# Changing a minibinder against a Bacteroidota DNA-binding protein

The target is a DNA-binding protein from Bacteroidota, or possibly one domain of it.

Target sequence: MNIEDIQSICKELQAVTEDIKWEHDLVFSIGGKMFCIVGLDQAPTSASFKVKEDEFEELSNREGFKPAPYVAKYKWVLTDDINRMSKTDWKRYIEQSYNLVKDKLPNKTKKQLDV

Starting binder: MPRLSRDEKRTVAALVRRALKENDKEKYAVVDALFDRMSLADVLDVLDIAENEDFDDDEDYGPGVSALYNRYVRRQ

This is the structural model for those sequences.
């Protein structure tokens, strides 16, 4: 599991934008709202993403995972190593985070982006 | 802590504006933690940005604050 694998998963999703922010973070967004952040300056590579409310407690307590600082109340988790999960798991969680964020977008925005 | 980039300063400024607008103790605590690690020059720049620049009401600053806090407060 590497950064290119995450990029490939995200590129298959509709209307995703990819940016470098804060000098060292690879950021994936839908409709101006971030759904996955990859810490490029971390060794191992770290990442954060939004999860379903009923998954947050279990995932946050997994080894190598914790509530993401500041945004834990919005059910974001942070993993200290993207190799804590398989590619299959990453595909599921990235698609889930994308959908959770996309579903909260204004209807006008979803219509403009055809999502 | 190194000098912050423009987009890092703007992310902290968004937090400052929301903390003040909402009078939110949790947001003030996060501002304090970040300011404690910053140079005075960067703190003054952030305050200037917060006072003088326009922010969208729906600007997505939260995950950015999370990333900065993790990088500069938890890891430093």
């Amino acid at each position: 599991m590497n950064i290119e694998d995450i990029q490939s998963i995200c590129k298959e999703l509709q209307a995703v934008t990819e940016d470098i922010k804060w000098e060292h973070d690879l950021v994936f967004s839908i409709g101006g709202k971030m759904f996955c952040i990859v810490g490029l300056d971390q060794a191992p590579t770290s990442a954060s993403f939004k999860v379903k409310e009923d998954e947050f407690e279990e995932l946050s307590n997994r080894e190598g995972f914790k509530p993401a600082p500041y945004v834990a109340k919005y059910k974001w988790v942070l993993t200290d190593d993207i190799n804590r999960m398989s590619k299959t798991d990453w595909k599921r969680y990235i698609e889930q985070s994308y959908n959770l964020v996309k579903d909260k977008l204004p209807n006008k925005t979803k219509k403009q982006l055809d999502v | 802590m190194p000098r912050l980039s423009r987009d890092e300063k703007r992310t902290v400024a968004a937090l400052v504006r929301r903390a003040l607008k909402e009078n939110d103790k949790e947001k003030y605590a996060v501002v304090d933690a970040l300011f404690d690690r910053m140079s005075l020059a960067d703190v003054l720049d952030v305050l200037d940005i917060a006072e003088n620049e326009d922010f969208d009401d729906d600007e997505d600053y939260g995950p950015g604050v999370s990333a900065l806090y993790n990088r500069y407060v938890r890891r430093q």

All structures and binding effects described here are computed predictions, not measurements.

## 1. P63L

Binder Pro63, in helix 4, rests against target Met34 and Trp76. What does leucine do here?

Prediction: The variant ranks lower than the start, which remains the running best. Leu63 also reaches target Ile37 and Val71, but the binder shifts and loses contacts with target Trp22, Tyr70 and Lys73. Those losses may outweigh the added packing.

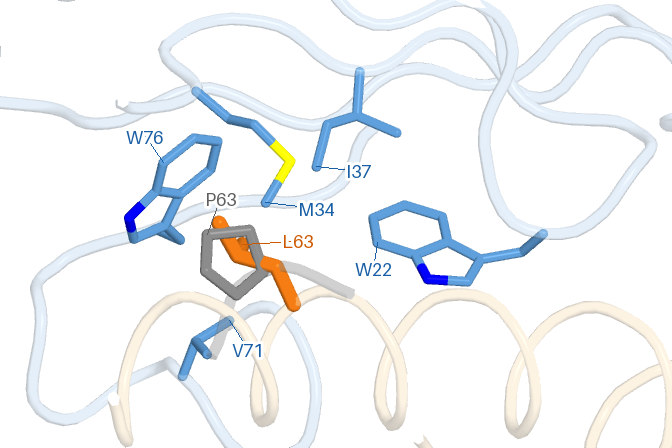
P63L, with the old side chain gray, the new one orange, and target residues including Met34, Ile37, Val71 and Trp76 blue. Dashes in these pictures mark polar contacts in a single prediction; the text follows the consensus of the predictions, so the two can differ.

## 2. V30A/L68R/Y69F

Binder Val30 in helix 2 touches target Tyr70, while Leu68 and Tyr69 in helix 4 touch target Trp22 and Pro69, respectively. What follows from replacing all three?

Prediction: The design scores far below the start and is dropped. No reliable bound arrangement emerges. Poorer nonpolar packing is plausible, but no single change can be blamed.

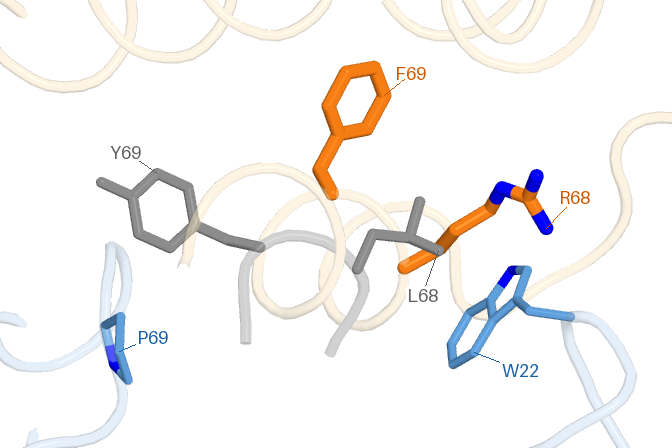
L68R and Y69F with target Trp22 and Pro69.

## 3. L40A/P63L

Binder Leu40, in helix 3, has no lasting target contact, and Pro63 lies against target Met34 and Trp76. How does changing both compare with the start?

Prediction: The pair ranks higher and becomes the running best. Leu63 meets target Met34, Ile37, Val71 and Trp76, a hydrophobic patch suited to leucine. The binder shifts, its Tyr28 hydrogen-bonding to target Trp22 and its Asp48 to target Tyr70. Only L40A distinguishes this from step 1. Since Ala40 makes no lasting contact, it probably helps indirectly, perhaps by altering how the helices settle.

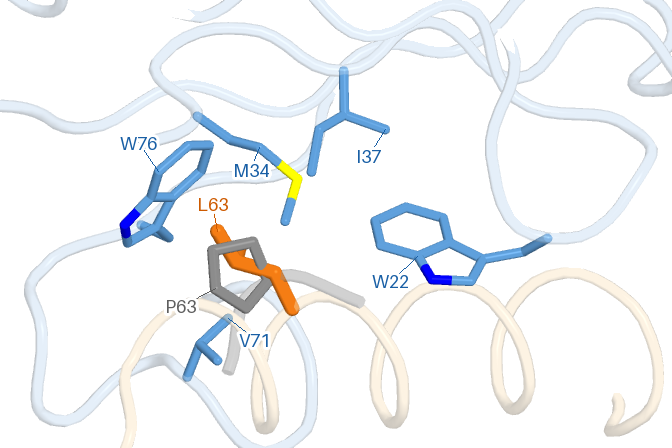
P63L among target Trp22, Met34, Ile37, Val71 and Trp76.

## 4. D60Q

In binder helix 4, Asp60 leans on target Lys33 and Met34. How does the longer, neutral glutamine fare?

Prediction: The predicted effect is negative, so L40A/P63L stays the running best. Gln60 keeps both contacts and hydrogen-bonds to the target's Met34 backbone. However, binder Glu51 loses its salt bridge to target Lys73 and binder Asp57 loses contacts with target Tyr74, which may cost more.

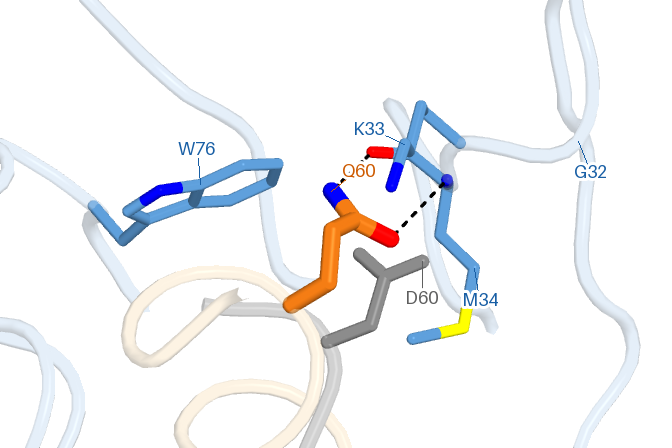
D60Q beside target Lys33, Met34 and Trp76.

## 5. L44G

Binder Leu44, in helix 3, only grazes target Tyr70. What happens without its side chain?

Prediction: The variant is predicted to bind more weakly and is set aside. Gly44 has no lasting contact, and binder Asp57 stops packing against target Tyr74. Flexible glycine may destabilize the helix.

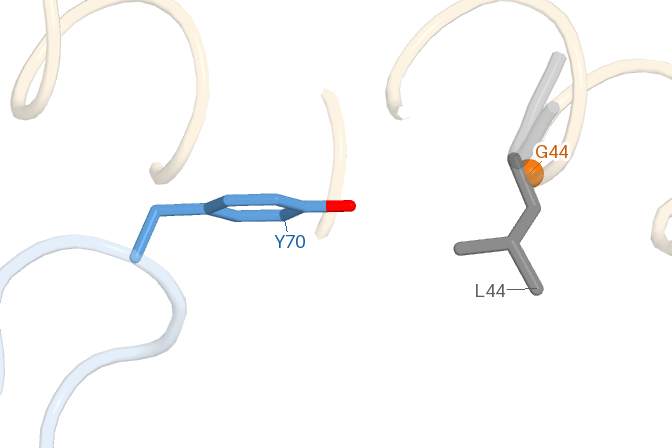
L44G near target Tyr70.

## 6. Y28Q/L47G

Binder Tyr28, in helix 2, hydrogen-bonds to target Trp22 and lies against it and Glu23. Binder Leu47, in helix 3, brushes target Tyr70. How do glutamine and glycine compare?

Prediction: The pair ranks far lower and is not kept. Neither new residue holds the target, and the binder moves, losing contacts from its Asp48 and Glu51 to target Tyr70. Both the missing aromatic ring and a looser helix could contribute.

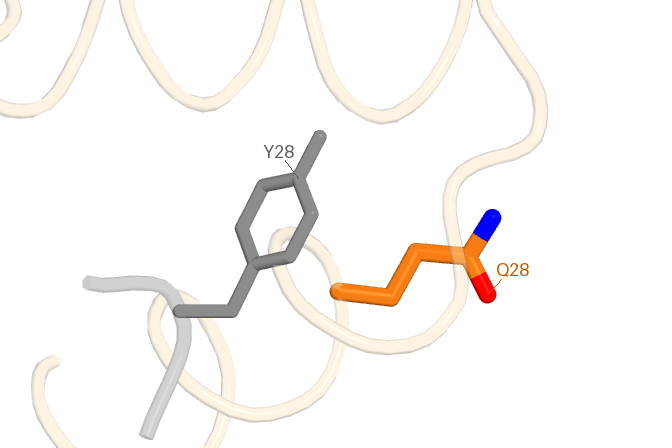
Y28Q, with the old binder laid onto the new pose and no target residue close enough to draw.

## 7. N23D/Y72N

Binder Asn23, in a loop, skims target Lys21, while binder Tyr72 in helix 4 has no regular target partner. What is the effect of changing both?

Prediction: The design scores below the running best, which stands. Binder Asp23 gains a salt bridge to target Lys21 and a hydrogen bond to the target's Trp22 backbone. These may be outweighed by the lost bond from binder Tyr28 to target Trp22 and the lost bridge from binder Arg71 to target Asp41.

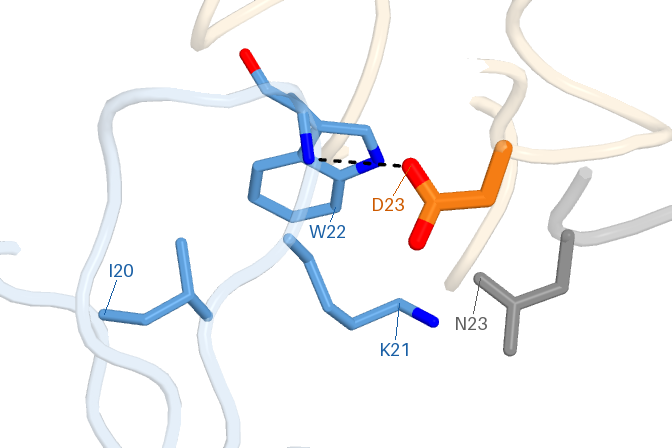
N23D with target Ile20, Lys21 and Trp22.

## 8. K25A

Binder Lys25, in helix 2, makes only glancing contact with target Glu23. What does alanine do here?

Prediction: The change is predicted to be severely damaging, and lysine stays. Ala25 has no lasting contact, and the repositioned binder loses the hydrogen bonds from its Tyr28 and Asp48 to target Trp22 and Tyr70. A positive charge near the acidic target Glu23 may help orient the binder.

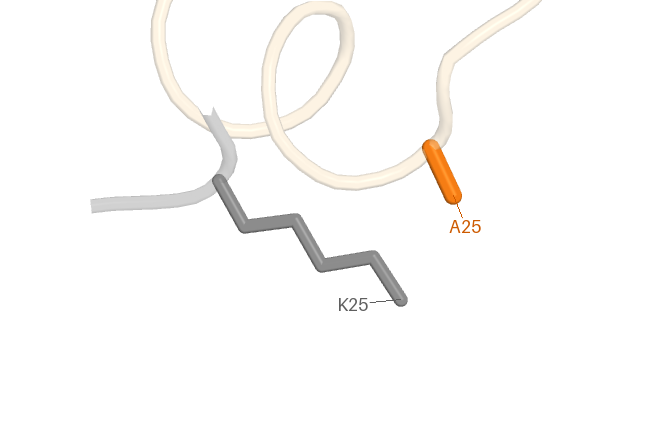
K25A, with the old binder overlaid on the new pose and no target residue within drawing range.

## 9. D60F

Binder Asp60 sits against target Lys33 and Met34. How does an aromatic ring fare in its place?

Prediction: The variant ranks far lower and is discarded. Phe60 keeps only the Met34 contact. Binder Asp57 gives up bonds to target Lys73 and Tyr74, while binder Asp58 picks up those partners. A bulky nonpolar group may suit this lysine-flanked spot poorly.

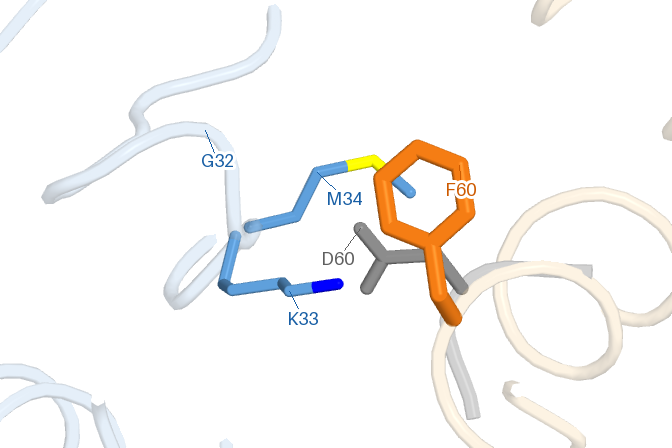
D60F beside target Gly32, Lys33 and Met34.

## 10. D48M/E59L/D60F

Binder Asp48, in helix 3, hydrogen-bonds to target Tyr70. Binder Glu59, in helix 4, forms a salt bridge, a packing contact and a hydrogen bond with target Lys50, Tyr74 and Trp76, respectively. Binder Asp60 touches target Lys33 and Met34. What if all three become nonpolar?

Prediction: The predicted effect is strongly negative, and none is kept. Met48 merely grazes target Tyr70, Leu59 rests on target Val71, Tyr74 and Trp76, and Phe60 touches target Met34. Packing may not repay the lost polar bonds, though D60F alone already ranks far lower.

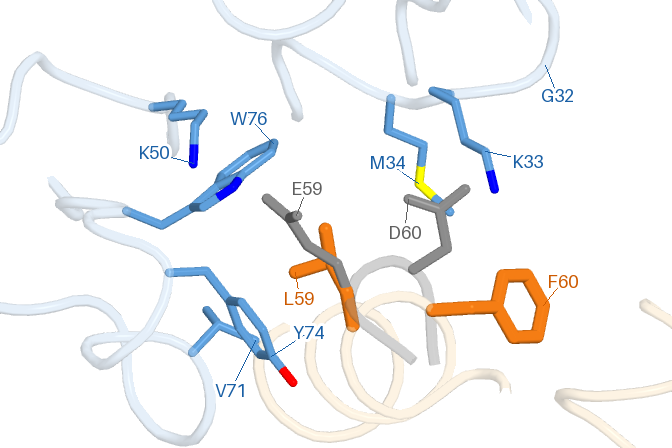
E59L and D60F with target Lys33, Met34, Lys50, Val71, Tyr74 and Trp76.

## 11. N23D/L63A/S66G

Binder Asn23 brushes target Lys21. In binder helix 4, Leu63 covers target Met34, Ile37, Val71 and Trp76, and Ser66 hydrogen-bonds to the target's Pro69 backbone. Where does this combination rank?

Prediction: It scores far below the running best and is dropped. Its placement is too uncertain to assign contacts. Alanine may underfill the hydrophobic patch and glycine may loosen the helix, but their effects cannot be separated.

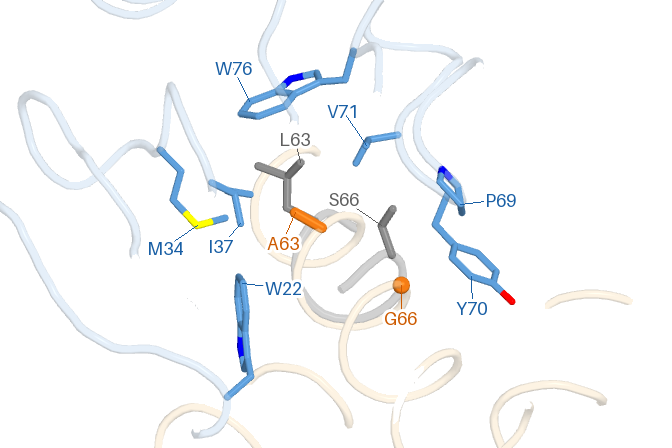
L63A and S66G with target Met34, Ile37, Pro69, Val71 and Trp76.

## 12. Y28I

Binder Tyr28 contacts target Trp22 and Glu23, hydrogen-bonding to the former. What happens with isoleucine?

Prediction: The variant is predicted to bind much more weakly, so tyrosine remains. Ile28 finds no stable partner, and the binder shifts, losing helix 3 contacts with target Tyr70 and Lys73. As in step 6, this pose seems to need tyrosine's ring, its hydroxyl or both.

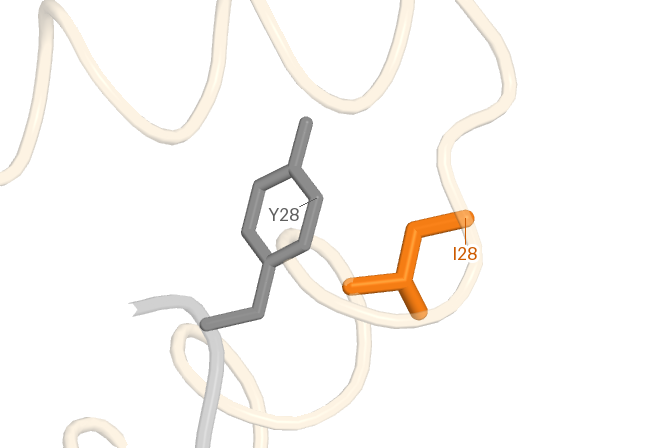
Y28I, with the old binder superimposed on the new pose and no target residue near enough to show.

## 13. K25F

Binder Lys25 lightly touches target Glu23. How does a large, uncharged ring compare?

Prediction: It ranks far lower and is not adopted. Phe25 makes no lasting contact, and the binder moves, losing the same hydrogen bonds as in step 8. Small and large replacements fare alike, suggesting that charge matters more than size here.

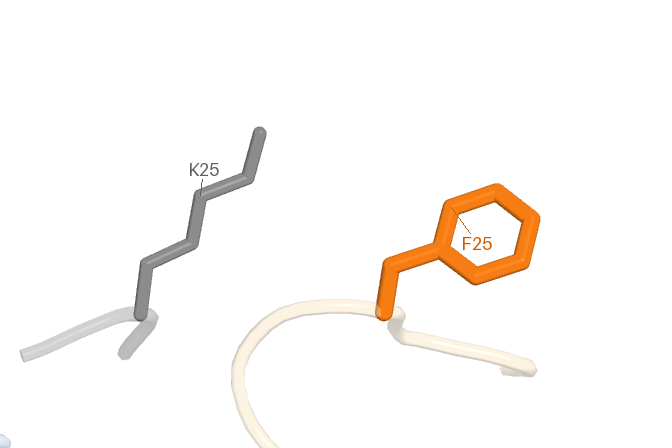
K25F, with the old binder laid onto the new pose and no target residue close enough to appear.

## 14. V65I

Binder Val65, in helix 4, lies against target Tyr70. What does one extra carbon do?

Prediction: The change is predicted to be advantageous, making L40A/P63L/V65I the running best. Ile65 keeps the Tyr70 contact, and binder Leu63 now also reaches target Trp22. Snugger packing probably outweighs binder Asp32 approaching the like-charged target Glu23.

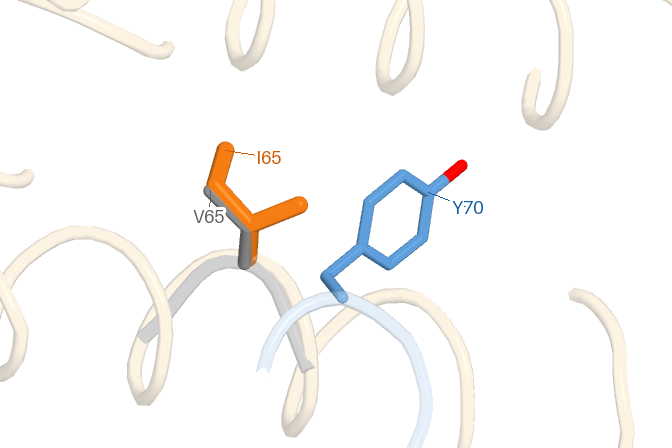
V65I against target Tyr70.

## 15. E26D

Binder Glu26, in helix 2, has no lasting target contact in the running best. What follows from shortening it while keeping its charge?

Prediction: The variant ranks far lower, and glutamate stays. No dependable pose is found, and the contacts do not explain why. Aspartate's weaker tendency to form helices is one possibility.

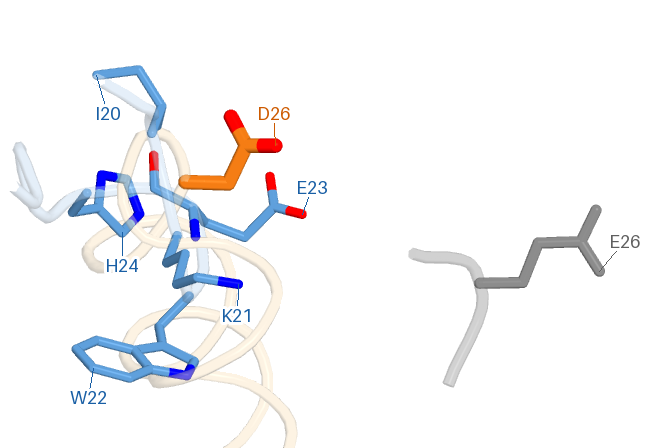
E26D, with the variant laid onto the earlier design's pose, and target Ile20 through His24.

## 16. L63F/R71N

Binder Leu63 touches target Trp22, Met34, Ile37, Val71 and Trp76. Binder Arg71, also in helix 4, hydrogen-bonds to the target's Trp22 backbone, rests on its His24 and pairs with its Asp41. How do phenylalanine and asparagine fare?

Prediction: Together they are predicted to be highly damaging, and neither is kept. The binder cannot be placed reliably. Phenylalanine may crowd the patch, and asparagine cannot form the salt bridge, so either could be responsible.

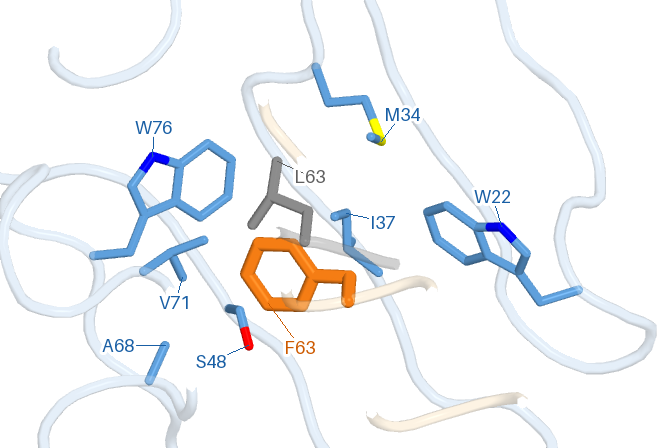
L63F among target Trp22, Met34, Ile37, Val71 and Trp76.

## 17. D32Y/D57V/D60L

Binder Asp32, in helix 2, lies near the similarly charged target Glu23. Binder Asp57, in a loop, bonds to target Lys73 and Tyr74, while binder Asp60 pairs with target Lys33 and touches Met34. What happens without these charges?

Prediction: The design scores far below the running best and is set aside. With no trustworthy pose, new contacts are unknown. Lost salt bridges may outweigh any relief from repulsion.

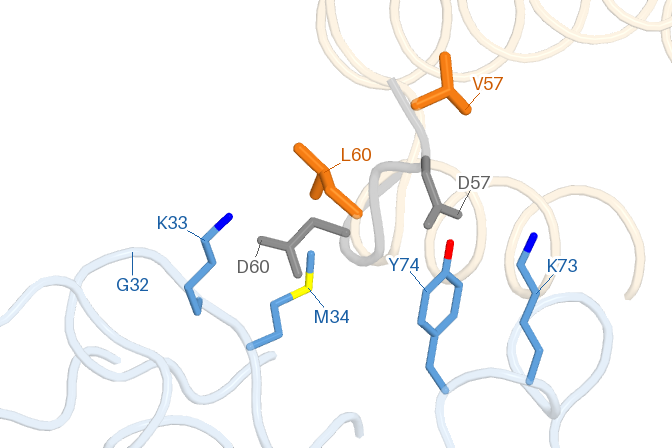
D60L and D57V with target Lys33, Met34, Lys73 and Tyr74.

## 18. K27L/A33V/D60Q

Binder Lys27 and Ala33, in helix 2, have no lasting target contacts. Binder Asp60 forms a salt bridge with target Lys33 and touches Met34. What is the combined effect?

Prediction: The design is predicted to bind more tightly and becomes the running best. Leu27 meets target Tyr70, Val33 stays unengaged, and Gln60 touches target Lys33 and Met34, hydrogen-bonding to the latter's backbone. The binder shifts, bringing its Asp7 and Glu8 onto target Lys21, while its Tyr28 leaves target Trp22 and its Asp48 leaves target Tyr70. Since D60Q alone ranks lower in step 4, context seems important. Leu27's packing may help, but no change is isolated.

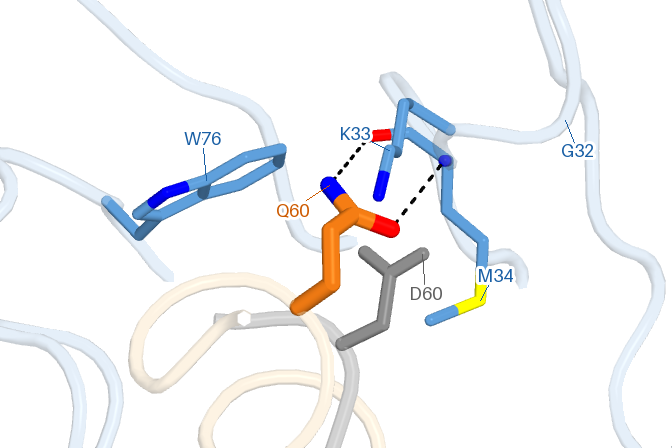
D60Q with target Gly32, Lys33, Met34 and Trp76.

## What the predictions favor

The overall best design carries K27L/A33V/L40A/D60Q/P63L/V65I. It ranks far higher than the start, and its interface is predicted with confidence.

Final binder: MPRLSRDEKRTVAALVRRALKENDKELYAVVDVLFDRMSAADVLDVLDIAENEDFDDDEQYGLGISALYNRYVRRQ

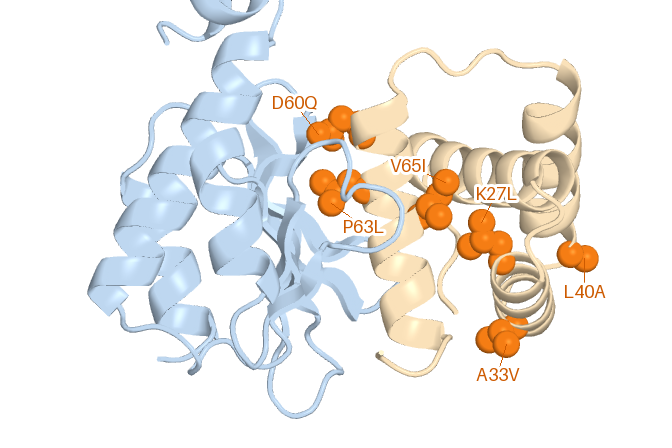
The whole final complex, with the target pale blue, the binder pale orange and side chains that differ from the start as orange spheres.

The predictions favor a nonpolar center built on binder helix 4. Leu63, accompanied by Ala40 in helix 3, covers target Met34, Ile37, Val71 and Trp76. Binder Ile65, Tyr69 and Leu27 gather around target Tyr70, while binder Leu68 and Thr11 meet target Trp22.

Around that center, they favor complementary charges and hydrogen bonds. Binder Asp7, Asp57 and Asp58 pair with target Lys21, Lys33 and Lys73, respectively, binder Glu59 with target Lys50 and Lys104, and binder Arg71 with target Asp25 and Asp41. Polar side chains at binder positions 60 and 66 bond to the target's backbone.

Designs with bulky nonpolar residues at binder position 60, or new glycines in helices, rank lower. The predictions also favor keeping binder Lys25, Glu26 and Tyr28: none holds the target in the final pose, yet the single replacements tried in earlier poses all rank far lower.